# A minibinder on the helices and loops of a nucleotide adenylyltransferase

The surface covered by this 77-residue minibinder was a helical patch bordered by loops, where aromatic and aliphatic side chains lay among polar and charged ones. It belonged to a probable nicotinate-nucleotide adenylyltransferase from Chloroflexota.

Target sequence: MDNGVKIGLLGGTFDPIHLGHMYLAKQAKNILGLEKVLFIPAGDPWMKNDKILSAPKHRLKMTHLALQNNRDFHVDDLEITRKGTSYTIDTIIELKDRFDPGTDFYLIMGEDAVNQINFWKDPNKIMTMVKLVVMRRFQEKSLALEIDKNIEFIWIKNSEMFREISSSKIRKKIKERKSVRKFVHRDVERYIRDKELYRNLDKKDD

Starting binder: QEIKFSSKFKRKAAQAAVLLKYFPDELSPEEKRIAEAVVKAARGDTSAYLKLREKMSPEEIEEYVQKVLERFKGKFR

A model of the two together, with the target as the first chain:
């Protein structure tokens, strides 16, 4: 029987956070027996052509709103408050310093992120410090399934209901003045409307 | 004759797709063209890849893509 504390880490831009993110976290928690899941909104873009449109304060607030009814899901703003470029290896090191040494960390990601790992800073060190958990797309026609055999992943199936939810599709629907009620938390949709976020996809929302 | 792509080719194509999505301004027009051809080929549309094959061997194409991928190691998260 495994007596260690298990903590999920779900990084993302959350621009905006959506029900696909919530489903992924819930599935990982239930399947792996995680005590909690930390949602970690991305800090400043390390590249100029990064497509983060809303300011960190908005992404942080929307994440809090999405999590308000889930006592085991928490927001951690460590990447947003960090000065300079925020690398995943640095986030993991900082989090491991905050928790007991026997804590098991599970880095939770969508299938699209799997192919980014080779471009991360110190990916081999990351893999010694966390277990990698990946949500497989329902239809499995994604190029992301062609991964390095030397990388071990824990796979979680998506559901038909939450497949293909993406922040970019949500932003497009909002620009087109279409409802996104089916894709985001009710209070997140209200916040987006009240702050007039994503009305012009060529501009960042301050 | 059906073109069969190795798992290694498909992994490089998946990584090239990441560069096209997140680093488009860091790729030259030629790098984009070759990366796009490789990505489309891995997804079942071999027309652009076959045009590359008129002047490049499969090994030369994969090596070209690999050199592009190496420029971006450590530049993401």

All structures and binding outcomes here were predicted by computer, not measured.

At the start, the binder's first helix lay across target Asn115, Gln116 and Phe119 and reached Leu143, Glu146 and Ile147. Its fourth helix also met target Phe119, and its C-terminal tail ran along target residues 119 to 121, making backbone hydrogen bonds. Each variant was built on the best design so far, the incumbent.

## The first helix, its adjoining loop and the tail

The swap D25V left predicted binding essentially unchanged. In the loop after the binder's first helix, neither aspartate nor valine kept up any contact with the target, so removing the negative charge seemed to matter little. The starting design remained the incumbent.

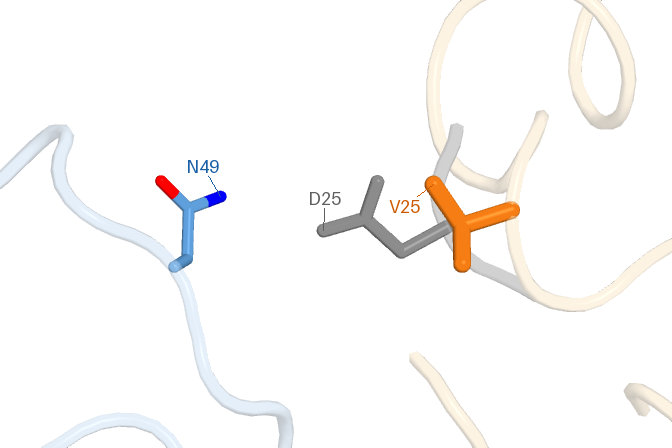
D25V near target Asn49, with the old side chain in gray, the new one in orange and the target in blue. Only one of the repeated predictions is pictured each time, with dashes for its possible hydrogen bonds; the text counts only contacts that most of the models share.

F76R, in the tail, also ranked about level and was not kept. Phenylalanine had rested against target Gln116, Phe119 and Trp120. Arginine preserved the aromatic neighbours and the backbone bond to Phe119, reached target Met47, hydrogen-bonded to Gln116 and formed a salt bridge with target Asp50. Binder Arg77, however, lost its backbone bond to target Lys121, which may have offset those gains.

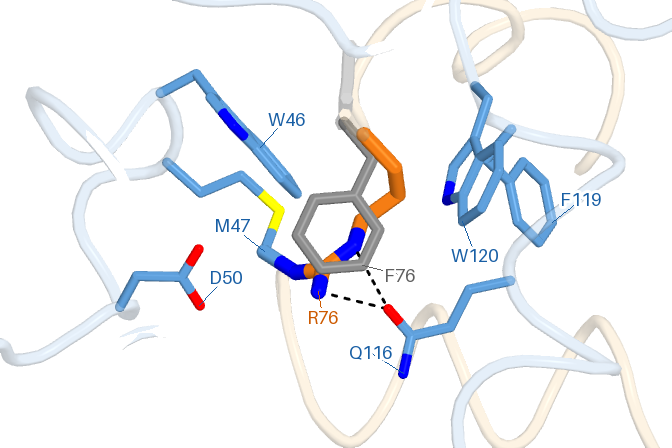
F76R among target Trp46, Met47, Asp50, Gln116, Phe119 and Trp120.

The pair Q15L/D25K was predicted to improve binding and became the incumbent. On the first helix, Leu15 kept glutamine's contact with target Phe119 and added Asn118, while Lys25 gave a previously idle position a salt bridge to target Asp50. Binder Tyr22 also gained a hydrogen bond to target Asp112. Both a greasier neighbour for the ring and a complementary charge made chemical sense, but their contributions could not be separated.

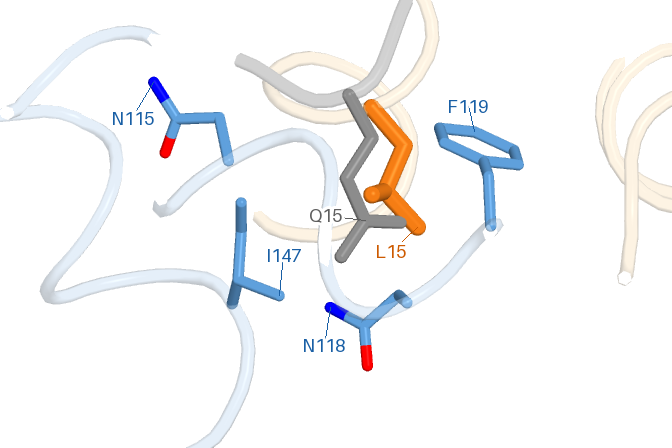
Q15L beside target Asn115, Asn118, Phe119 and Ile147.

With R11W, computed binding stayed about where it was. Arg11, on the first helix, had leaned on target Glu146; tryptophan lay against Asn118, Ile147 and Asp148 instead. Meanwhile the salt bridge from binder Lys25 disappeared, as did the contact between binder Phe72 and target Met47. The exchange brought no net benefit, and arginine stayed.

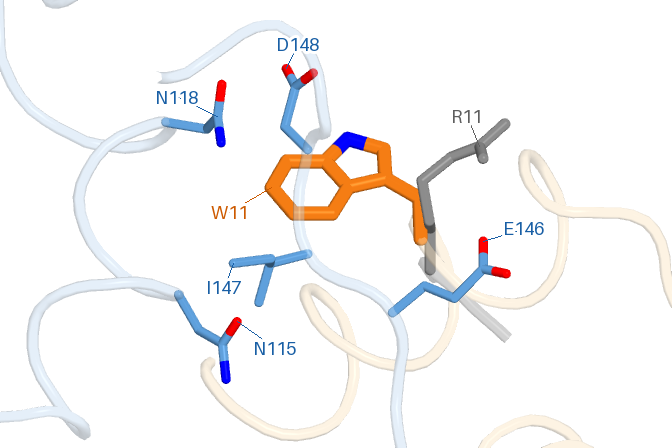
R11W with target Asn115, Asn118, Glu146, Ile147 and Asp148.

G74D reduced predicted binding and was dropped. Gly74, at the start of the tail, had made a backbone hydrogen bond with target Phe119. The variant could not be placed reliably, so its contacts were unknown. Glycine allows backbone angles that other residues find costly, and the tail may have needed that freedom.

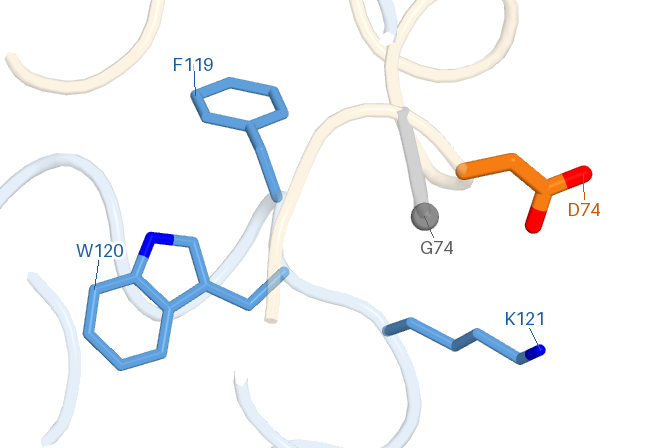
G74D laid onto the earlier design's pose, near target Phe119, Trp120 and Lys121.

## Around target Phe119, Trp120 and Ile147

L19E sent computed binding sharply down. Leu19, on the first helix, had sat against the ring of target Phe119, and the glutamate variant gave no dependable model of the complex. A likely cause was the cost of stripping water from a carboxylate to put it beside a nonpolar ring.

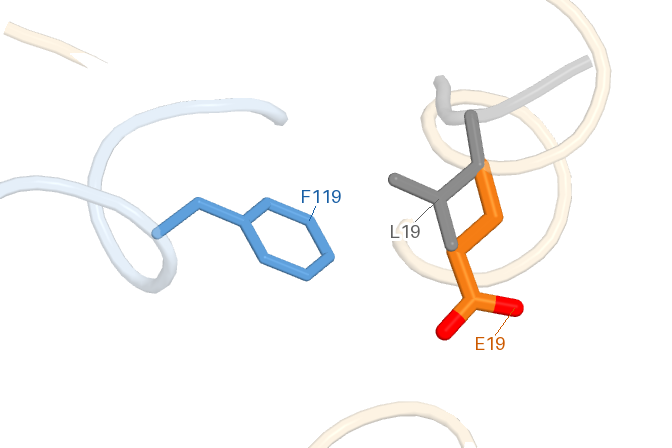
L19E next to target Phe119.

L19K, with the opposite charge, ranked far lower as well. Again no trustworthy arrangement emerged to compare with leucine's contact on target Phe119. Since both charges fared badly, the position appeared to need hydrophobic packing, and Leu19 was retained.

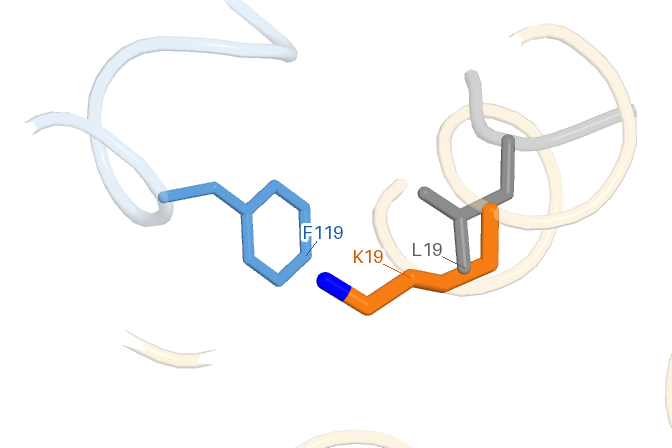
L19K next to target Phe119.

A14F/R77V was predicted to impair binding severely and was discarded. In the incumbent, Ala14 on the first helix had no lasting partner, whereas the terminal Arg77 lay against target Trp46 and Trp120, paired with Glu79 and hydrogen-bonded to Thr88 and Lys121. The variant's placement was uncertain. Crowding by the new ring, loss of the arginine, or both could have been responsible.

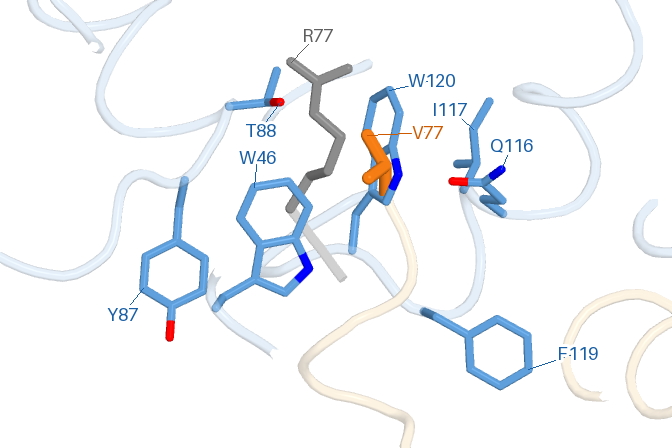
R77V laid onto the earlier design's pose, with target residues including Trp46, Tyr87, Thr88 and Trp120.

A14L greatly improved predicted binding and was carried forward. Leucine reached target Glu146 and Ile147, where alanine had fallen short, and binder Val18 traded target Asn115 for Leu143. The gain came despite the loss of the salt bridges from binder Lys25 and Arg77, suggesting that filling this partly hydrophobic space was worth more than those charge pairs.

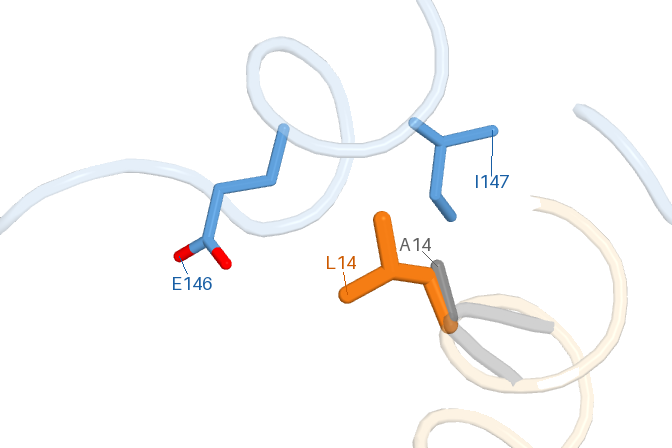
A14L by target Glu146 and Ile147, with the old binder laid onto the new pose.

R77E ranked far below the new incumbent. Arg77 had lain against target Trp46 and Trp120 while bonding to the backbone of Lys121; with glutamate, no reliable complex was obtained. Electron-rich tryptophan faces generally suit a long cationic side chain better than a carboxylate, which could explain the result.

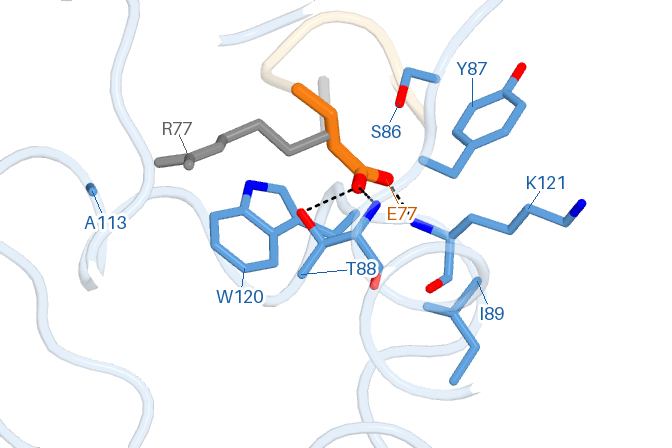
R77E with target residues including Tyr87, Thr88, Trp120 and Lys121.

Computed binding fell steeply with L14Y. Tyrosine gave up leucine's contacts with target Glu146 and Ile147 for Leu143 and Ala144, hydrogen-bonding to the latter's backbone. Binder Leu15 also lost touch with Ile147. The long, rigid ring probably could not occupy leucine's space, and its new hydrogen bond did not compensate. Leu14 stayed.

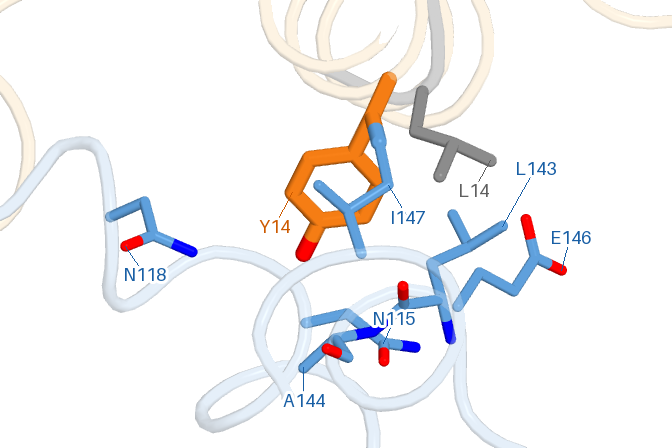
L14Y among target Asn115, Asn118, Leu143, Ala144, Glu146 and Ile147.

## The target's Met47 loop and the neighbouring helix

F76L strongly reduced predicted binding and was set aside. Locally, little seemed amiss: leucine still met target Gln116 and Phe119, and added Trp46 and a backbone bond to Phe119. On the first helix, though, binder Leu15 lost target Ile147, and Val18 lost Gln116 and Leu143. Given that arginine had been tolerated earlier, a large side chain with a flat end may have helped seat the whole binder.

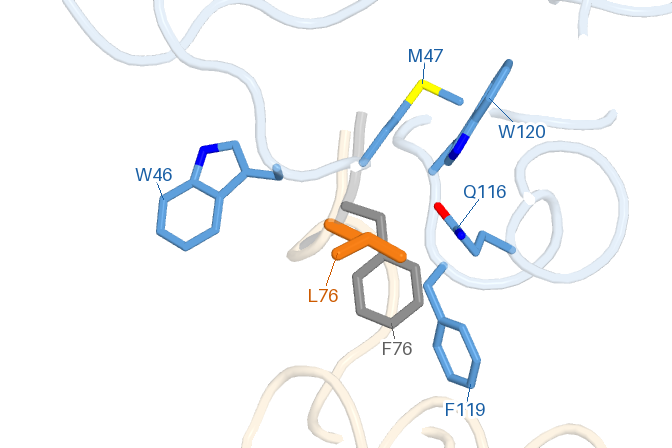
F76L among target Trp46, Met47, Gln116, Phe119 and Trp120.

With F23K, computed binding went up, and the variant became the incumbent. Just past the first helix, Phe23 had touched target Gln116. Lysine instead lay along target Met47 and formed a salt bridge with Asp50, plausibly suiting this loop by offering both a hydrocarbon stem and a charged tip. Binder Glu26 also gained hydrogen bonds to target Asn49, and binder Leu14 reached Leu143.

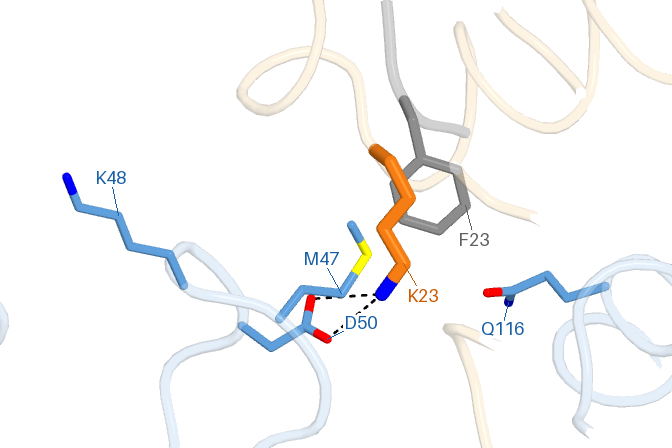
F23K near target Met47, Lys48, Asp50 and Gln116.

L15Y ranked much lower, so Leu15 was kept. Tyrosine touched the same target residues as leucine, Asn118, Phe119 and Ile147, and the only loss was between binder Phe76 and target Met47. The contacts did not explain so large a drop.

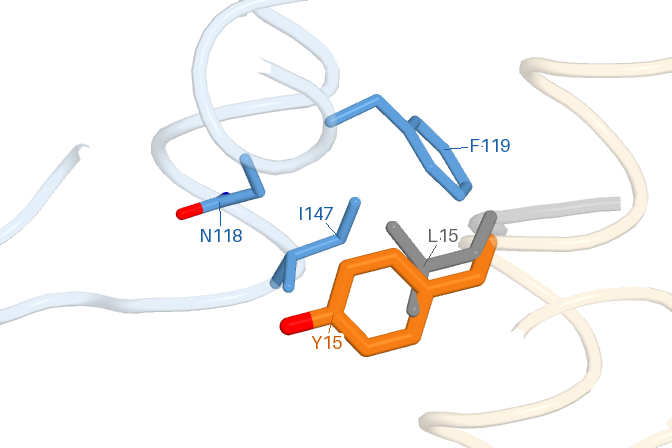
L15Y beside target Asn118, Phe119 and Ile147.

## The binder's fourth helix and N-terminus

Predicted binding was about the same after E63K/F72L, both on the fourth helix, and neither swap was adopted. Position 63 did not engage the target with either charge. Phe72 had rested on target Met47 and Phe119, which leucine only grazed. Binder Leu14 and Glu26 also loosened their hold on the target. The ring at position 72 seemed dispensable, at least in this pairing.

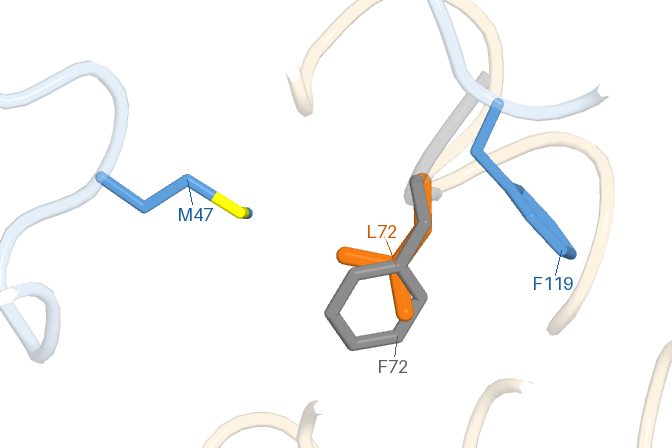
F72L with target Met47 and Phe119.

Q1M made no appreciable difference to the ranking. Neither glutamine nor methionine at the binder's N-terminus settled against the target. Binder Leu14 again lost its contact with target Leu143 without evident cost, and the incumbent stood.

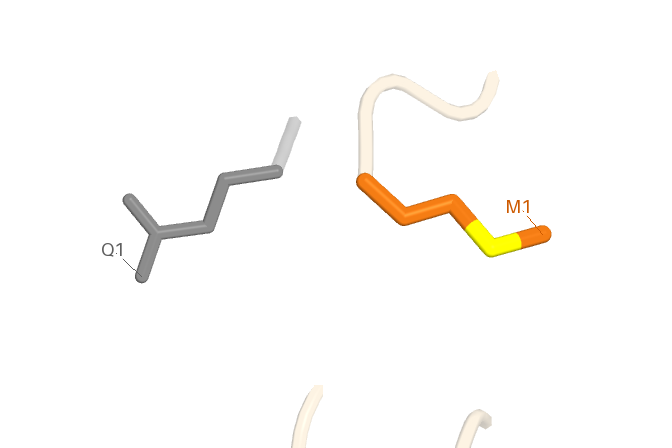
Q1M, with no target residue close enough to be drawn.

## Target Asp112 and the tryptophans beside the tail

Y22R was predicted to impair binding greatly and was not kept. At the end of the first helix, Tyr22 had fitted against target Asp112, Asn115 and Gln116, hydrogen-bonding to the aspartate and the asparagine. Arginine only brushed Asp112 and Gln116, despite its complementary charge, and binder Val18 lost target Leu143. This polar patch seemed to favor a rigid ring that both packed and held a hydroxyl in place.

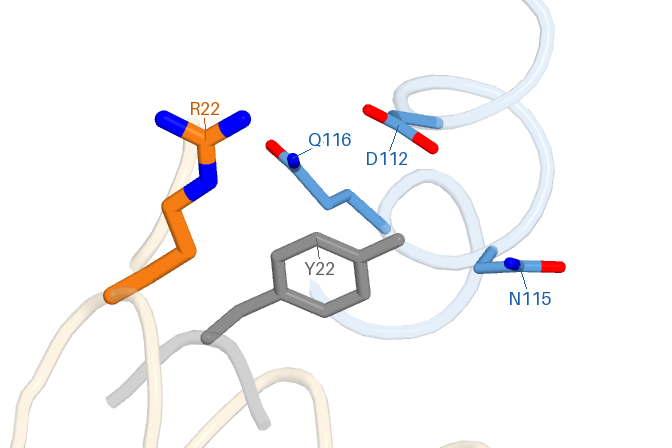
Y22R facing target Asp112, Asn115 and Gln116.

F76Y/R77H brought a large fall in computed binding. Tyr76 still touched target Phe119 but lacked phenylalanine's backbone bond to it and its contacts with target Met47 and Gln116. His77 stayed against target Trp46 and Trp120 and gained a backbone bond to Lys121, while binder Lys23 lost its salt bridge. The local losses were at position 76, but neither swap was tested alone, so neither could take the blame.

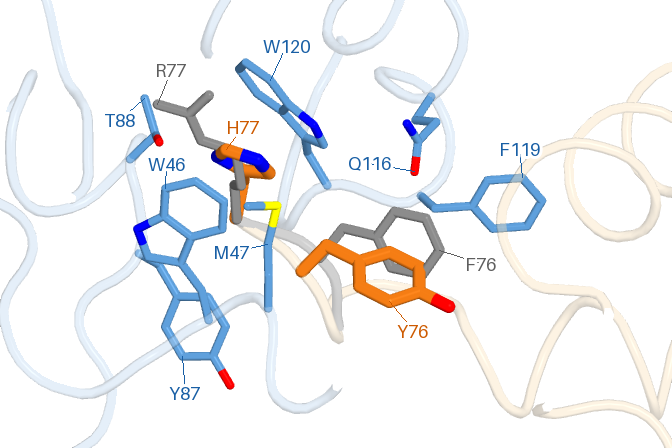
F76Y/R77H with target residues including Trp46, Met47, Gln116, Phe119 and Trp120.

## The interface as a whole

The best design carried A14L/Q15L/F23K/D25K. It ranked far higher than the start, and its interface was modelled with confidence.

Final binder: QEIKFSSKFKRKALLAAVLLKYKPKELSPEEKRIAEAVVKAARGDTSAYLKLREKMSPEEIEEYVQKVLERFKGKFR

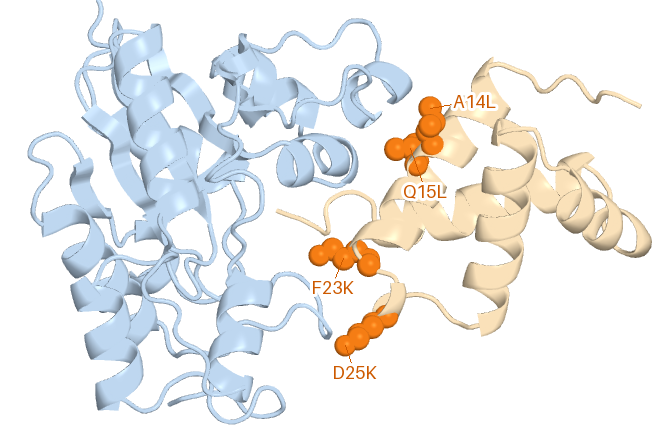
The final complex, with the target in pale blue, the binder in pale orange and side chains that differ from the start as orange spheres.

The predictions favored a hydrophobic collar around target Phe119, formed by binder Leu15, Val18, Leu19, Leu69, Phe72 and Phe76, and extended by Leu14 toward target Leu143 and Ile147. Leucine was the best residue tried at 14, 15 and 19, although Leu15 arrived together with Lys25. Tyrosine at 14 or 15 and either charge at 19 were the things to avoid.

In the binder's tail, they favored glycine at 74, phenylalanine or arginine rather than leucine at 76, and arginine at 77 against the target's tryptophans. Glutamate at 77 fared badly, while valine and histidine were seen there only in unfavorable pairs.

At the polar edge, they favored tyrosine over arginine at binder position 22, facing target Asp112 and Asn115, and lysine at 23, spanning target Met47 and Asp50. Swaps that remained out of contact made little difference. Overall, predicted binding was best with moderately sized aliphatic side chains on the target's hydrophobic patch, the tail's backbone paired with Phe119, and positive charge beside the acidic residue of the flanking loop.